# Substitutions in a nanobody against an oxidoreductase dimerisation domain

The target is a bacterial protein containing a pyridine nucleotide-disulphide oxidoreductase dimerisation domain, and the sequence shown may be only one domain of it.

Target sequence: MAYTGLNEVEARRAGFHPVSGFVTVQSRATAYPGASPIHIRLVADRPTGRLLGAQMVGKEGAVGRTNVVAACLHRPTPLEELALMDLCYAPPFSPSWDPLHIAAQECLKKF

Starting nanobody (VHH): QVQLQESGGGLVQPGGSLRLSCAASGTTIKNRRVGWYRQAPGKERELVASINGYDKPWYAESVEGRFTISRDNVKNTLYLQMNSLKPEDTAMYYCRDFFTDSWGQGTQVTVSS

Predicted complex (target, then binder):
Amino acid sequence: MAYTGLNEVEARRAGFHPVSGFVTVQSRATAYPGASPIHIRLVADRPTGRLLGAQMVGKEGAVGRTNVVAACLHRPTPLEELALMDLCYAPPFSPSWDPLHIAAQECLKKF
Amino acid sequence: QVQLQESGGGLVQPGGSLRLSCAASGTTIKNRRVGWYRQAPGKERELVASINGYDKPWYAESVEGRFTISRDNVKNTLYLQMNSLKPEDTAMYYCRDFFTDSWGQGTQVTVSS
């Protein structure tokens, strides 16, 4: 498991109002060999949409995507920004819709 | 370049209603988190309501059930419908676009008998 920031319990303890989105998606486009599932949980603050943390599990791409979230945590970042963030696209290594974009969108729907 | 302009404030009796508007220019509020803050004299600015890009609202406990936030993407305008107004709702109301971190100039709401 790779993780950064706060989980829901830690977020509540810190005085936030957490909401989580959880997805399981492929680490790369399914047309390419080596795609494997990546499980992503994003935690955000309900009033402001502030990204608070992430937990990820997968054979590939979990640590790298966790670092994207870690970079976003250096300042208050609305979850909407992650959902629209222009991330690197290289088809052998990522789908055209990044797993982080999908995870952010699913989390935004849970508010 | 980015501008947010509030309107619709005024003087109203307790129990009355007002509808605030926030017109955005220089940016689109579609798919963005936007919200309403208020600041009463001598108090800190507080978030009252917000709405995300999927139109999911959040409300502070003090206004839940009385205020409704909404958005018109065609007019690029954010609204706050305020019903059952109380004297403690008296404040300067500001809209904010969380994406650009932009604020309006504010519109005064005064609830008094």
């Amino acid at each position: 498991m790779a993780y950064t920031g706060l989980n829901e319990v830690e977020a509540r303890r810190a005085g936030f109002h957490p909401v989580s989105g959880f997805v399981t998606v492929q680490s790369r486009a399914t047309a390419y060999p080596g795609a494997s599932p990546i499980h992503i949980r994003l935690v955000a603050d309900r009033p402001t949409g502030r990204l608070l943390g992430a937990q990820m599990v997968g054979k590939e791409g979990a640590v790298g995507r966790t670092n994207v979230v870690a970079a976003c945590l250096h300042r208050p970042t609305p979850l909407e920004e992650l959902a629209l963030m222009d991330l690197c696209y290289a088809p052998p290594f990522s789908p055209s819709w990044d797993p982080l974009h999908i995870a952010a969108q699913e989390c935004l729907k849970k508010f | 370049q980015v501008q947010l302009q509030e309107s619709g404030g005024g003087l109203v009796q307790p129990g009355g209603s007002l509808r605030l508007s926030c017109a955005a220019s220089g940016t689109t509020i579609k798919n963005r988190r936007v919200g309403w803050y208020r600041q009463a004299p001598g108090k800190e600015r507080e978030l009252v309501a917000s709405i995300n890009g999927y139109d999911k609202p959040w409300y502070a406990e003090s206004v839940e059930g009385r205020f409704t936030i909404s958005r018109d993407n065609v007019k690029n305008t954010l609204y706050l419908q305020m019903n059952s107004l109380k004297p403690e709702d008296t404040a300067m109301y500001y809209c904010r676009d969380f994406f650009t971190d932009s604020w309006g100039q504010g519109t005064q709401v005064t609830v008094s008998s």

The site comprises the target's R46–P47–T48 loop, strand residue G49, loop residues P78 and F111, and helical residues E80, L84, L108, K109 and K110. Numbering runs sequentially along each chain, without an antibody scheme. Nothing here was made or tested in a laboratory; all structures and binding effects are computed.

Substitutions always refer to the nanobody. Each candidate is built from, and compared with, the parent sequence, meaning the best design up to that point.

## 1. R33K/W58Q

What happens with lysine at position 33 in CDR1 and glutamine at 58 in CDR2?

Prediction: The candidate is far less likely to bind, by the model. In the parent, R33 hydrogen-bonds to the backbone of target P47 and T48, rests against T48, G49, E80 and F111, and forms a salt bridge with E80. W58 lies against target R46 and P47. Lysine keeps the charge but lacks arginine's flat, branched tip, and glutamine lacks tryptophan's broad ring. No reliable binding pose emerges, and either substitution could be responsible.

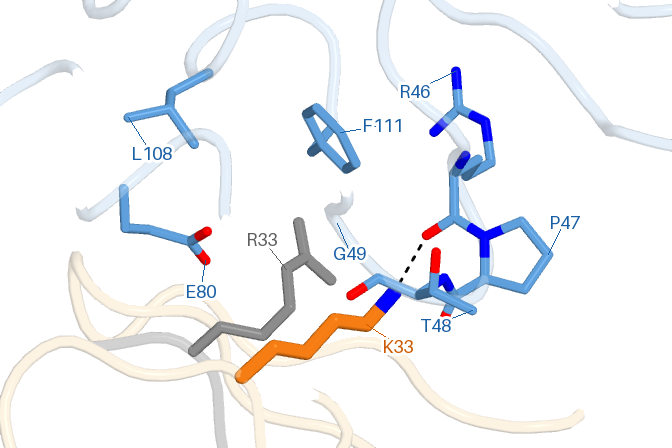
R33K near target P47, T48 and E80, with the old side chain gray, the new one orange and target residues blue. Each close-up shows one of several predicted models, with close polar atoms joined by dashes; the text follows the consensus of the predictions, so the two can differ.

## 2. S50W

How does tryptophan compare with serine at position 50 in CDR2?

Prediction: The effect on binding is predicted to be strongly negative. The nanobody's S50 hydrogen-bonds to the backbone of target P47. Tryptophan removes the hydroxyl and adds considerable bulk, and the model cannot place this candidate with confidence.

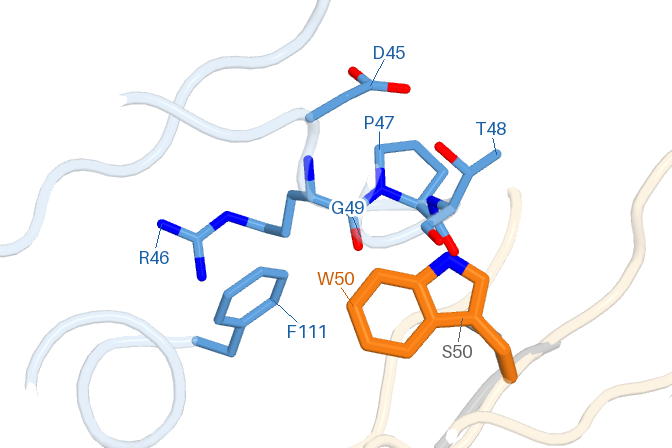
S50W laid onto the parent's pose, near target R46, P47 and T48.

## 3. R33G

What if position 33 has no side chain?

Prediction: R33G is predicted to bind much more weakly. Glycine can supply neither the side-chain hydrogen bonds to the target loop nor the salt bridge to E80, and no dependable pose remains. As a lone substitution, it points to this side chain as an anchor.

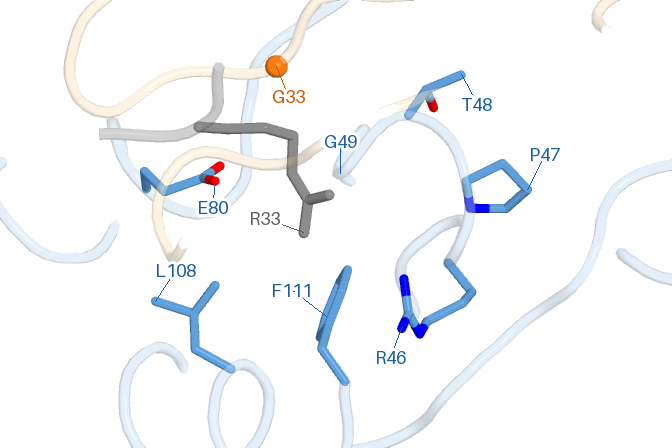
R33G near target P47, T48, G49 and E80.

## 4. S50A

What does alanine do at position 50?

Prediction: Binding becomes far less likely, by the model, and the pose is uncertain. Alanine is essentially serine without its hydroxyl, so crowding is an unlikely cause. The probable one is loss of the hydrogen bond to target P47, which tryptophan also gives up.

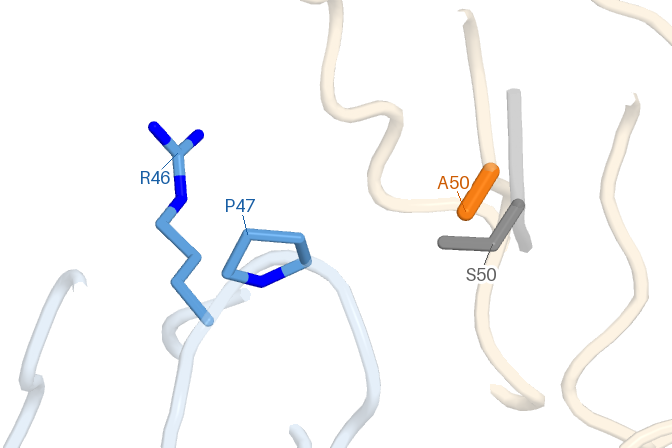
S50A beside target R46 and P47.

## 5. F99G

What follows from replacing phenylalanine 99 in CDR3 with glycine?

Prediction: This candidate is predicted to bind more tightly. F99 presses against target E81, whereas G99 only grazes P78 and E81. Elsewhere, the backbone of nanobody G53 gains a hydrogen bond to target E80. R33 trades its bond to the P47 backbone for one to the F111 backbone, and both R33 and K56 lose their packing against F111. Removing a hydrophobic ring from beside an acidic residue may let the nanobody settle differently. F99G enters the parent sequence.

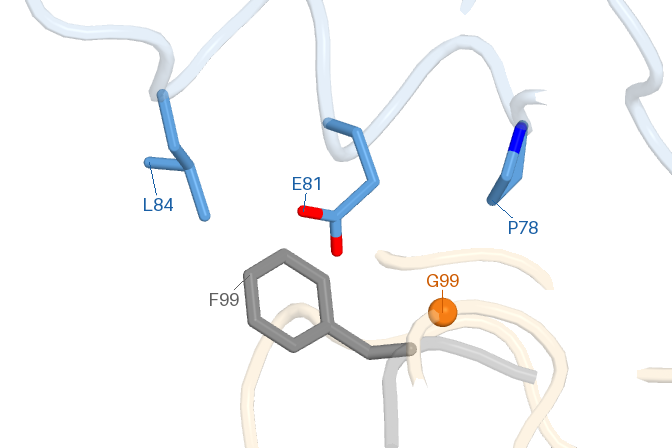
F99G near target P78, E81 and L84.

## 6. R33N

How does asparagine fare at position 33?

Prediction: The predicted effect is large and negative. R33 now bonds to the backbone of target T48 and F111 while keeping its salt bridge to E80. Asparagine can form hydrogen bonds, but it is short and neutral, and the model finds no convincing pose. Polarity alone seems insufficient here.

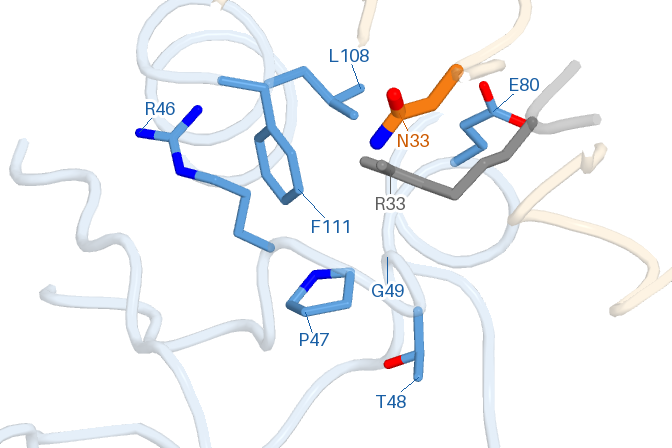
R33N near target T48, E80 and F111.

## 7. S50V/N52S

What do valine at 50 and serine at 52 do together in CDR2?

Prediction: The pair is expected to bind much more weakly. Valine has no hydroxyl to offer target P47. N52 hydrogen-bonds to the backbone of target L108 and nestles against L108 and F111, which the shorter serine may not reach. The pose is unresolved, and the change at 50 could explain that without any contribution from N52S.

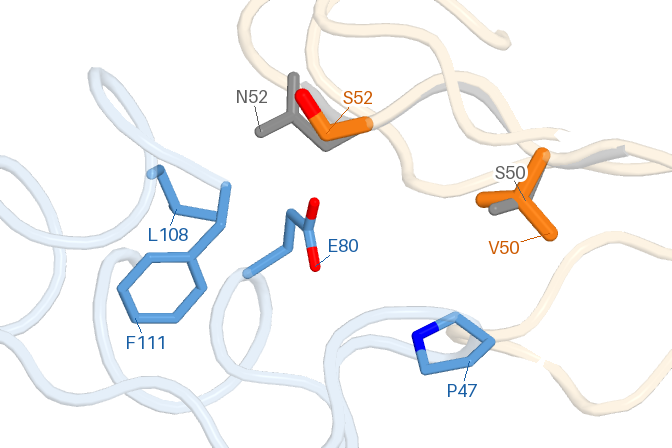
S50V/N52S laid onto the parent's pose, near target P47, L108 and F111.

## 8. R32Y/W58D

What is the effect of tyrosine at 32 in CDR1 with aspartate at 58?

Prediction: By the model, this candidate is much less likely to bind. R32 only brushes target E80 and E81, while W58 covers R46 and P47. Aspartate might pair with an arginine, but it offers little surface to a proline. Losing the tryptophan is a plausible cause, though no trustworthy pose is available and R32Y may contribute.

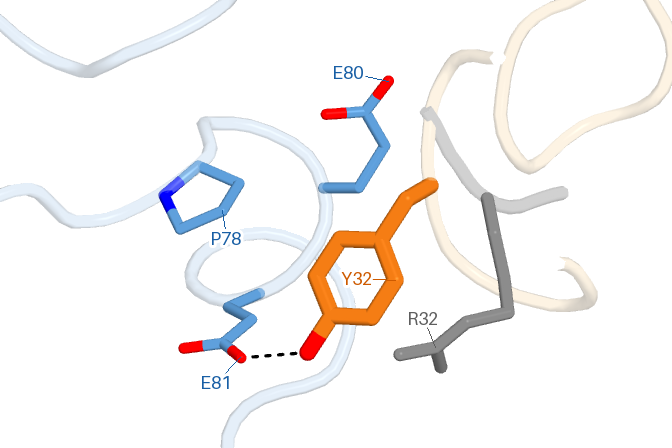
R32Y near target P78, E80 and E81.

## 9. S50L

What about leucine at position 50?

Prediction: Predicted binding is far weaker, with no settled pose. Leucine's hydrocarbon side chain cannot reproduce serine's hydrogen bond to target P47. Small, medium and large replacements have now fared alike, which implicates the hydroxyl more than size.

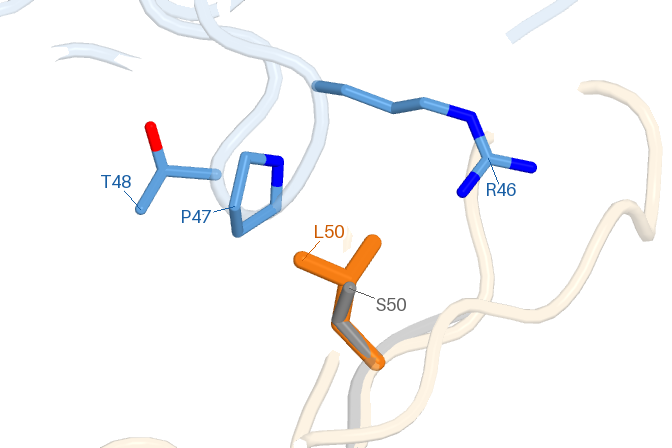
S50L laid onto the parent's pose, near target R46, P47 and T48.

## 10. S50K/Y54W

How does lysine at 50 combine with tryptophan at 54 in CDR2?

Prediction: The combination has a strongly negative predicted effect. Lysine can donate hydrogen bonds, but its tip lies much farther out than the serine hydroxyl that meets target P47. Tryptophan enlarges the ring that Y54 lays against target L108 and K109. With no credible pose and S50 also replaced, little can be learned about Y54W.

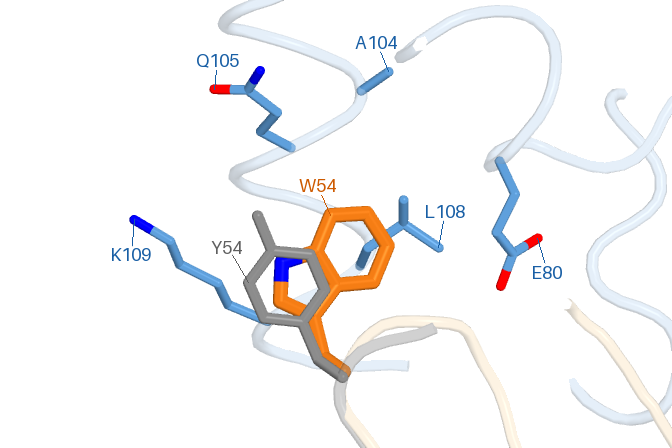
Y54W laid onto the parent's pose, near target Q105, L108 and K109.

## 11. R33H/K56R

What happens with histidine at 33 and arginine at 56 in CDR2?

Prediction: The candidate is more likely to bind, by the model. H33 keeps arginine's packing against target T48, G49 and E80. Its backbone partners become P47 and G49 instead of T48 and F111, and a hydrogen bond to E80 replaces the salt bridge. K56 simply rests on target K109, whereas R56 also bonds to that residue's backbone and reaches F111. Both new side chains have flat, nitrogen-bearing groups that can pack and hydrogen-bond at once, so either may account for the gain. Both join F99G in the parent sequence.

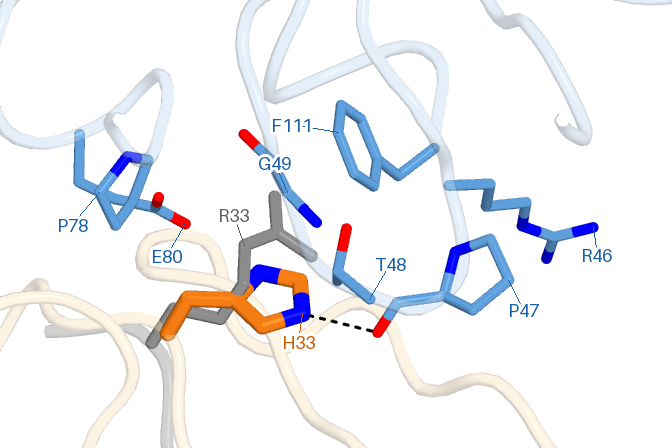
R33H near target P47, T48, G49 and E80.

## 12. G53N/F98V

What comes of asparagine at 53 in CDR2 and valine at 98 in CDR3?

Prediction: Much weaker binding is predicted. The backbone of G53 hydrogen-bonds to target E80, and adding a side chain could distort that approach. Valine may be too short to replace F98 against target T48. The model gives no firm pose, and the effects cannot be separated.

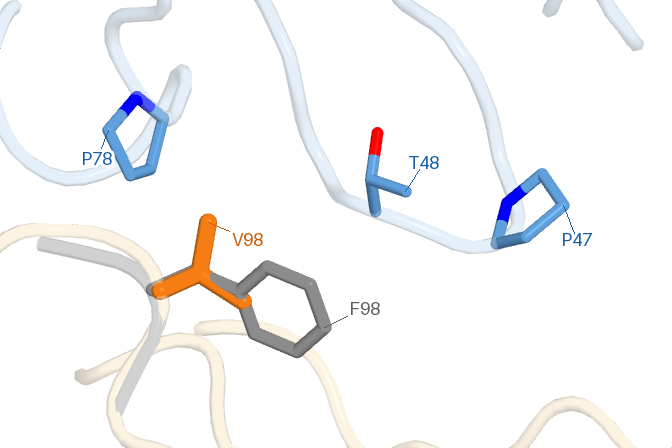
F98V laid onto the parent's pose, near target P47, T48 and P78.

## 13. K30S/Y54I

How do serine at 30 in CDR1 and isoleucine at 54 affect the design?

Prediction: The candidate is about as likely to bind as its parent, by the model. Neither lysine nor serine at 30 makes lasting contact with the target. I54 keeps tyrosine's packing against target L108 and K109 but loses Q105, suggesting that an aliphatic side chain can serve here. Neither substitution is carried forward.

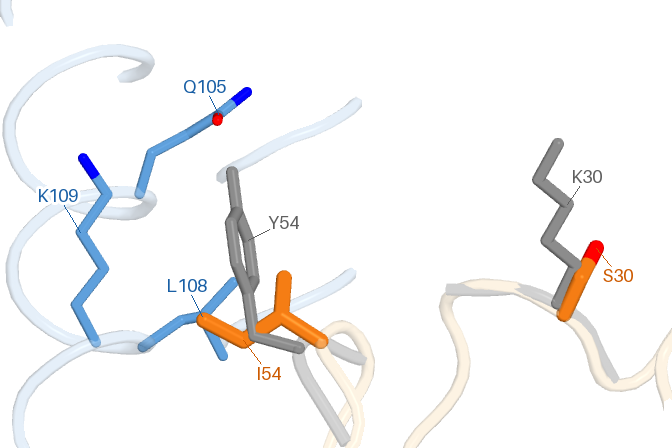
K30S/Y54I, with target Q105, L108 and K109.

## 14. H33K/W58I

What if position 33 takes lysine and position 58 isoleucine?

Prediction: The predicted effect is sharply negative, leaving no clear pose. Flexible lysine may not reproduce the H33 ring's bonds to target P47, G49 and E80. Isoleucine is hydrophobic but lacks the flat face that W58 presents to target R46 and P47. Either loss could matter.

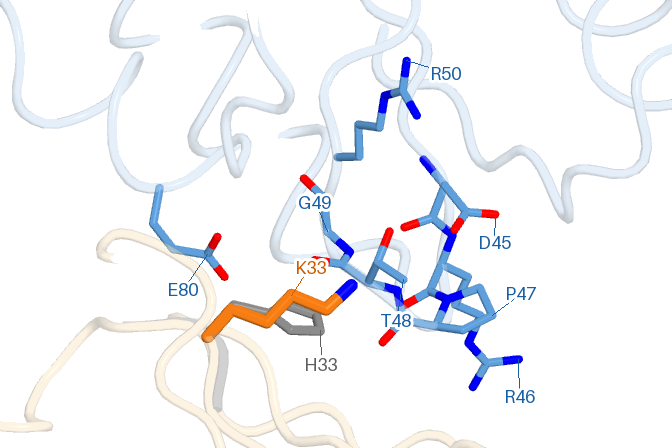
H33K laid onto the parent's pose, near target P47, G49 and E80.

## 15. R32H/Y54I

What does histidine at 32 do alongside isoleucine at 54?

Prediction: Together they are predicted to bind more tightly. H32, like R32, only skims target E80. I54 again lies against target L108 and K109 without reaching Q105, and nanobody H33 loses its hydrogen bond and packing with E80. These contacts do not explain the gain. The unchanged outcome of K30S/Y54I hints at a role for R32H, but neither substitution is tested alone. Both pass into the parent sequence.

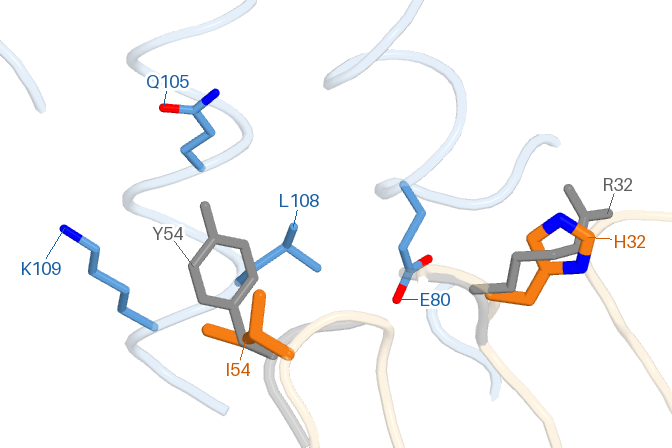
R32H/Y54I near target E80, L108 and K109.

## 16. S50L/N52Y

How does leucine at 50 behave with tyrosine at 52?

Prediction: This pair is far less likely to bind, by the model, and cannot be placed reliably. Leucine removes the hydroxyl bond to target P47, and tyrosine replaces the compact amide bonded to the target's L108 backbone. S50L is already strongly unfavorable alone in candidate 9, so tyrosine's own effect remains unknown.

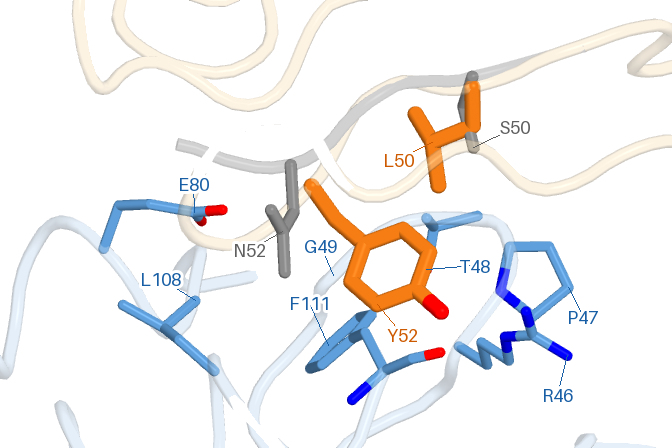
S50L/N52Y laid onto the parent's pose, near target P47, L108 and F111.

## 17. H33L/W58Y

What results from leucine at 33 and tyrosine at 58?

Prediction: The candidate is predicted to bind far more weakly. Leucine might cover target T48 and G49, but its side chain cannot make histidine's hydrogen bond to the P47 backbone. Tyrosine offers target R46 and P47 a smaller ring than tryptophan does. No well-defined pose emerges to show which matters more.

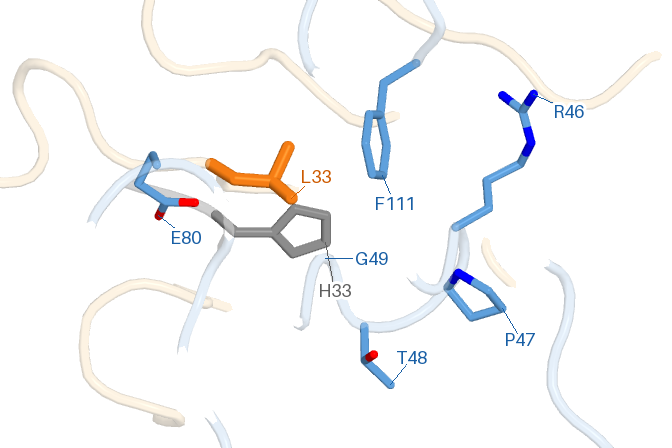
H33L near target P47, T48 and G49.

## What the predictions favor

The best design is candidate 15, carrying R32H/R33H/Y54I/K56R/F99G. It has a confidently modelled interface and is predicted to bind much more tightly than the starting nanobody.

Final sequence: QVQLQESGGGLVQPGGSLRLSCAASGTTIKNHHVGWYRQAPGKERELVASINGIDRPWYAESVEGRFTISRDNVKNTLYLQMNSLKPEDTAMYYCRDFGTDSWGQGTQVTVSS

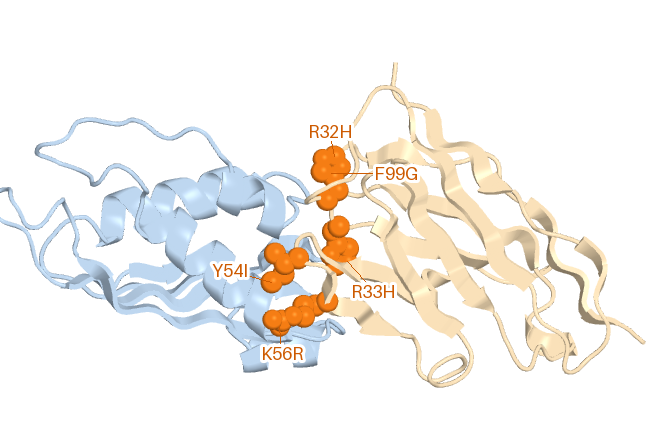
The final complex, with the target pale blue, the nanobody pale orange and side chains that differ from the start as orange spheres.

The predictions favor a binder that hydrogen-bonds to the target's exposed backbone and packs closely around it. At the R46–G49 stretch, nanobody S50 and H33 both bond to the backbone of P47. Position 50 appears to need a small hydroxyl-bearing side chain. Position 33 suits arginine or histidine, each with a flat hydrogen-bonding group, and the final design does without a salt bridge from there to E80. Nanobody L47 and W58 lie against target P47, F98 lies against T48, and the P57 backbone bonds to R46.

Around target L108, K109 and F111, the favored design uses N52 and R56 for backbone hydrogen bonds and packing, and I54 for hydrophobic contact. Near target E80 and E81, it has glycine at 53, whose backbone bonds to E80, and glycine in place of phenylalanine at 99.

The predictions argue most clearly against replacing S50 or putting glycine or asparagine at 33. They also favor keeping N52, G53, W58 and F98, though less certainly, because those residues are only ever changed alongside another.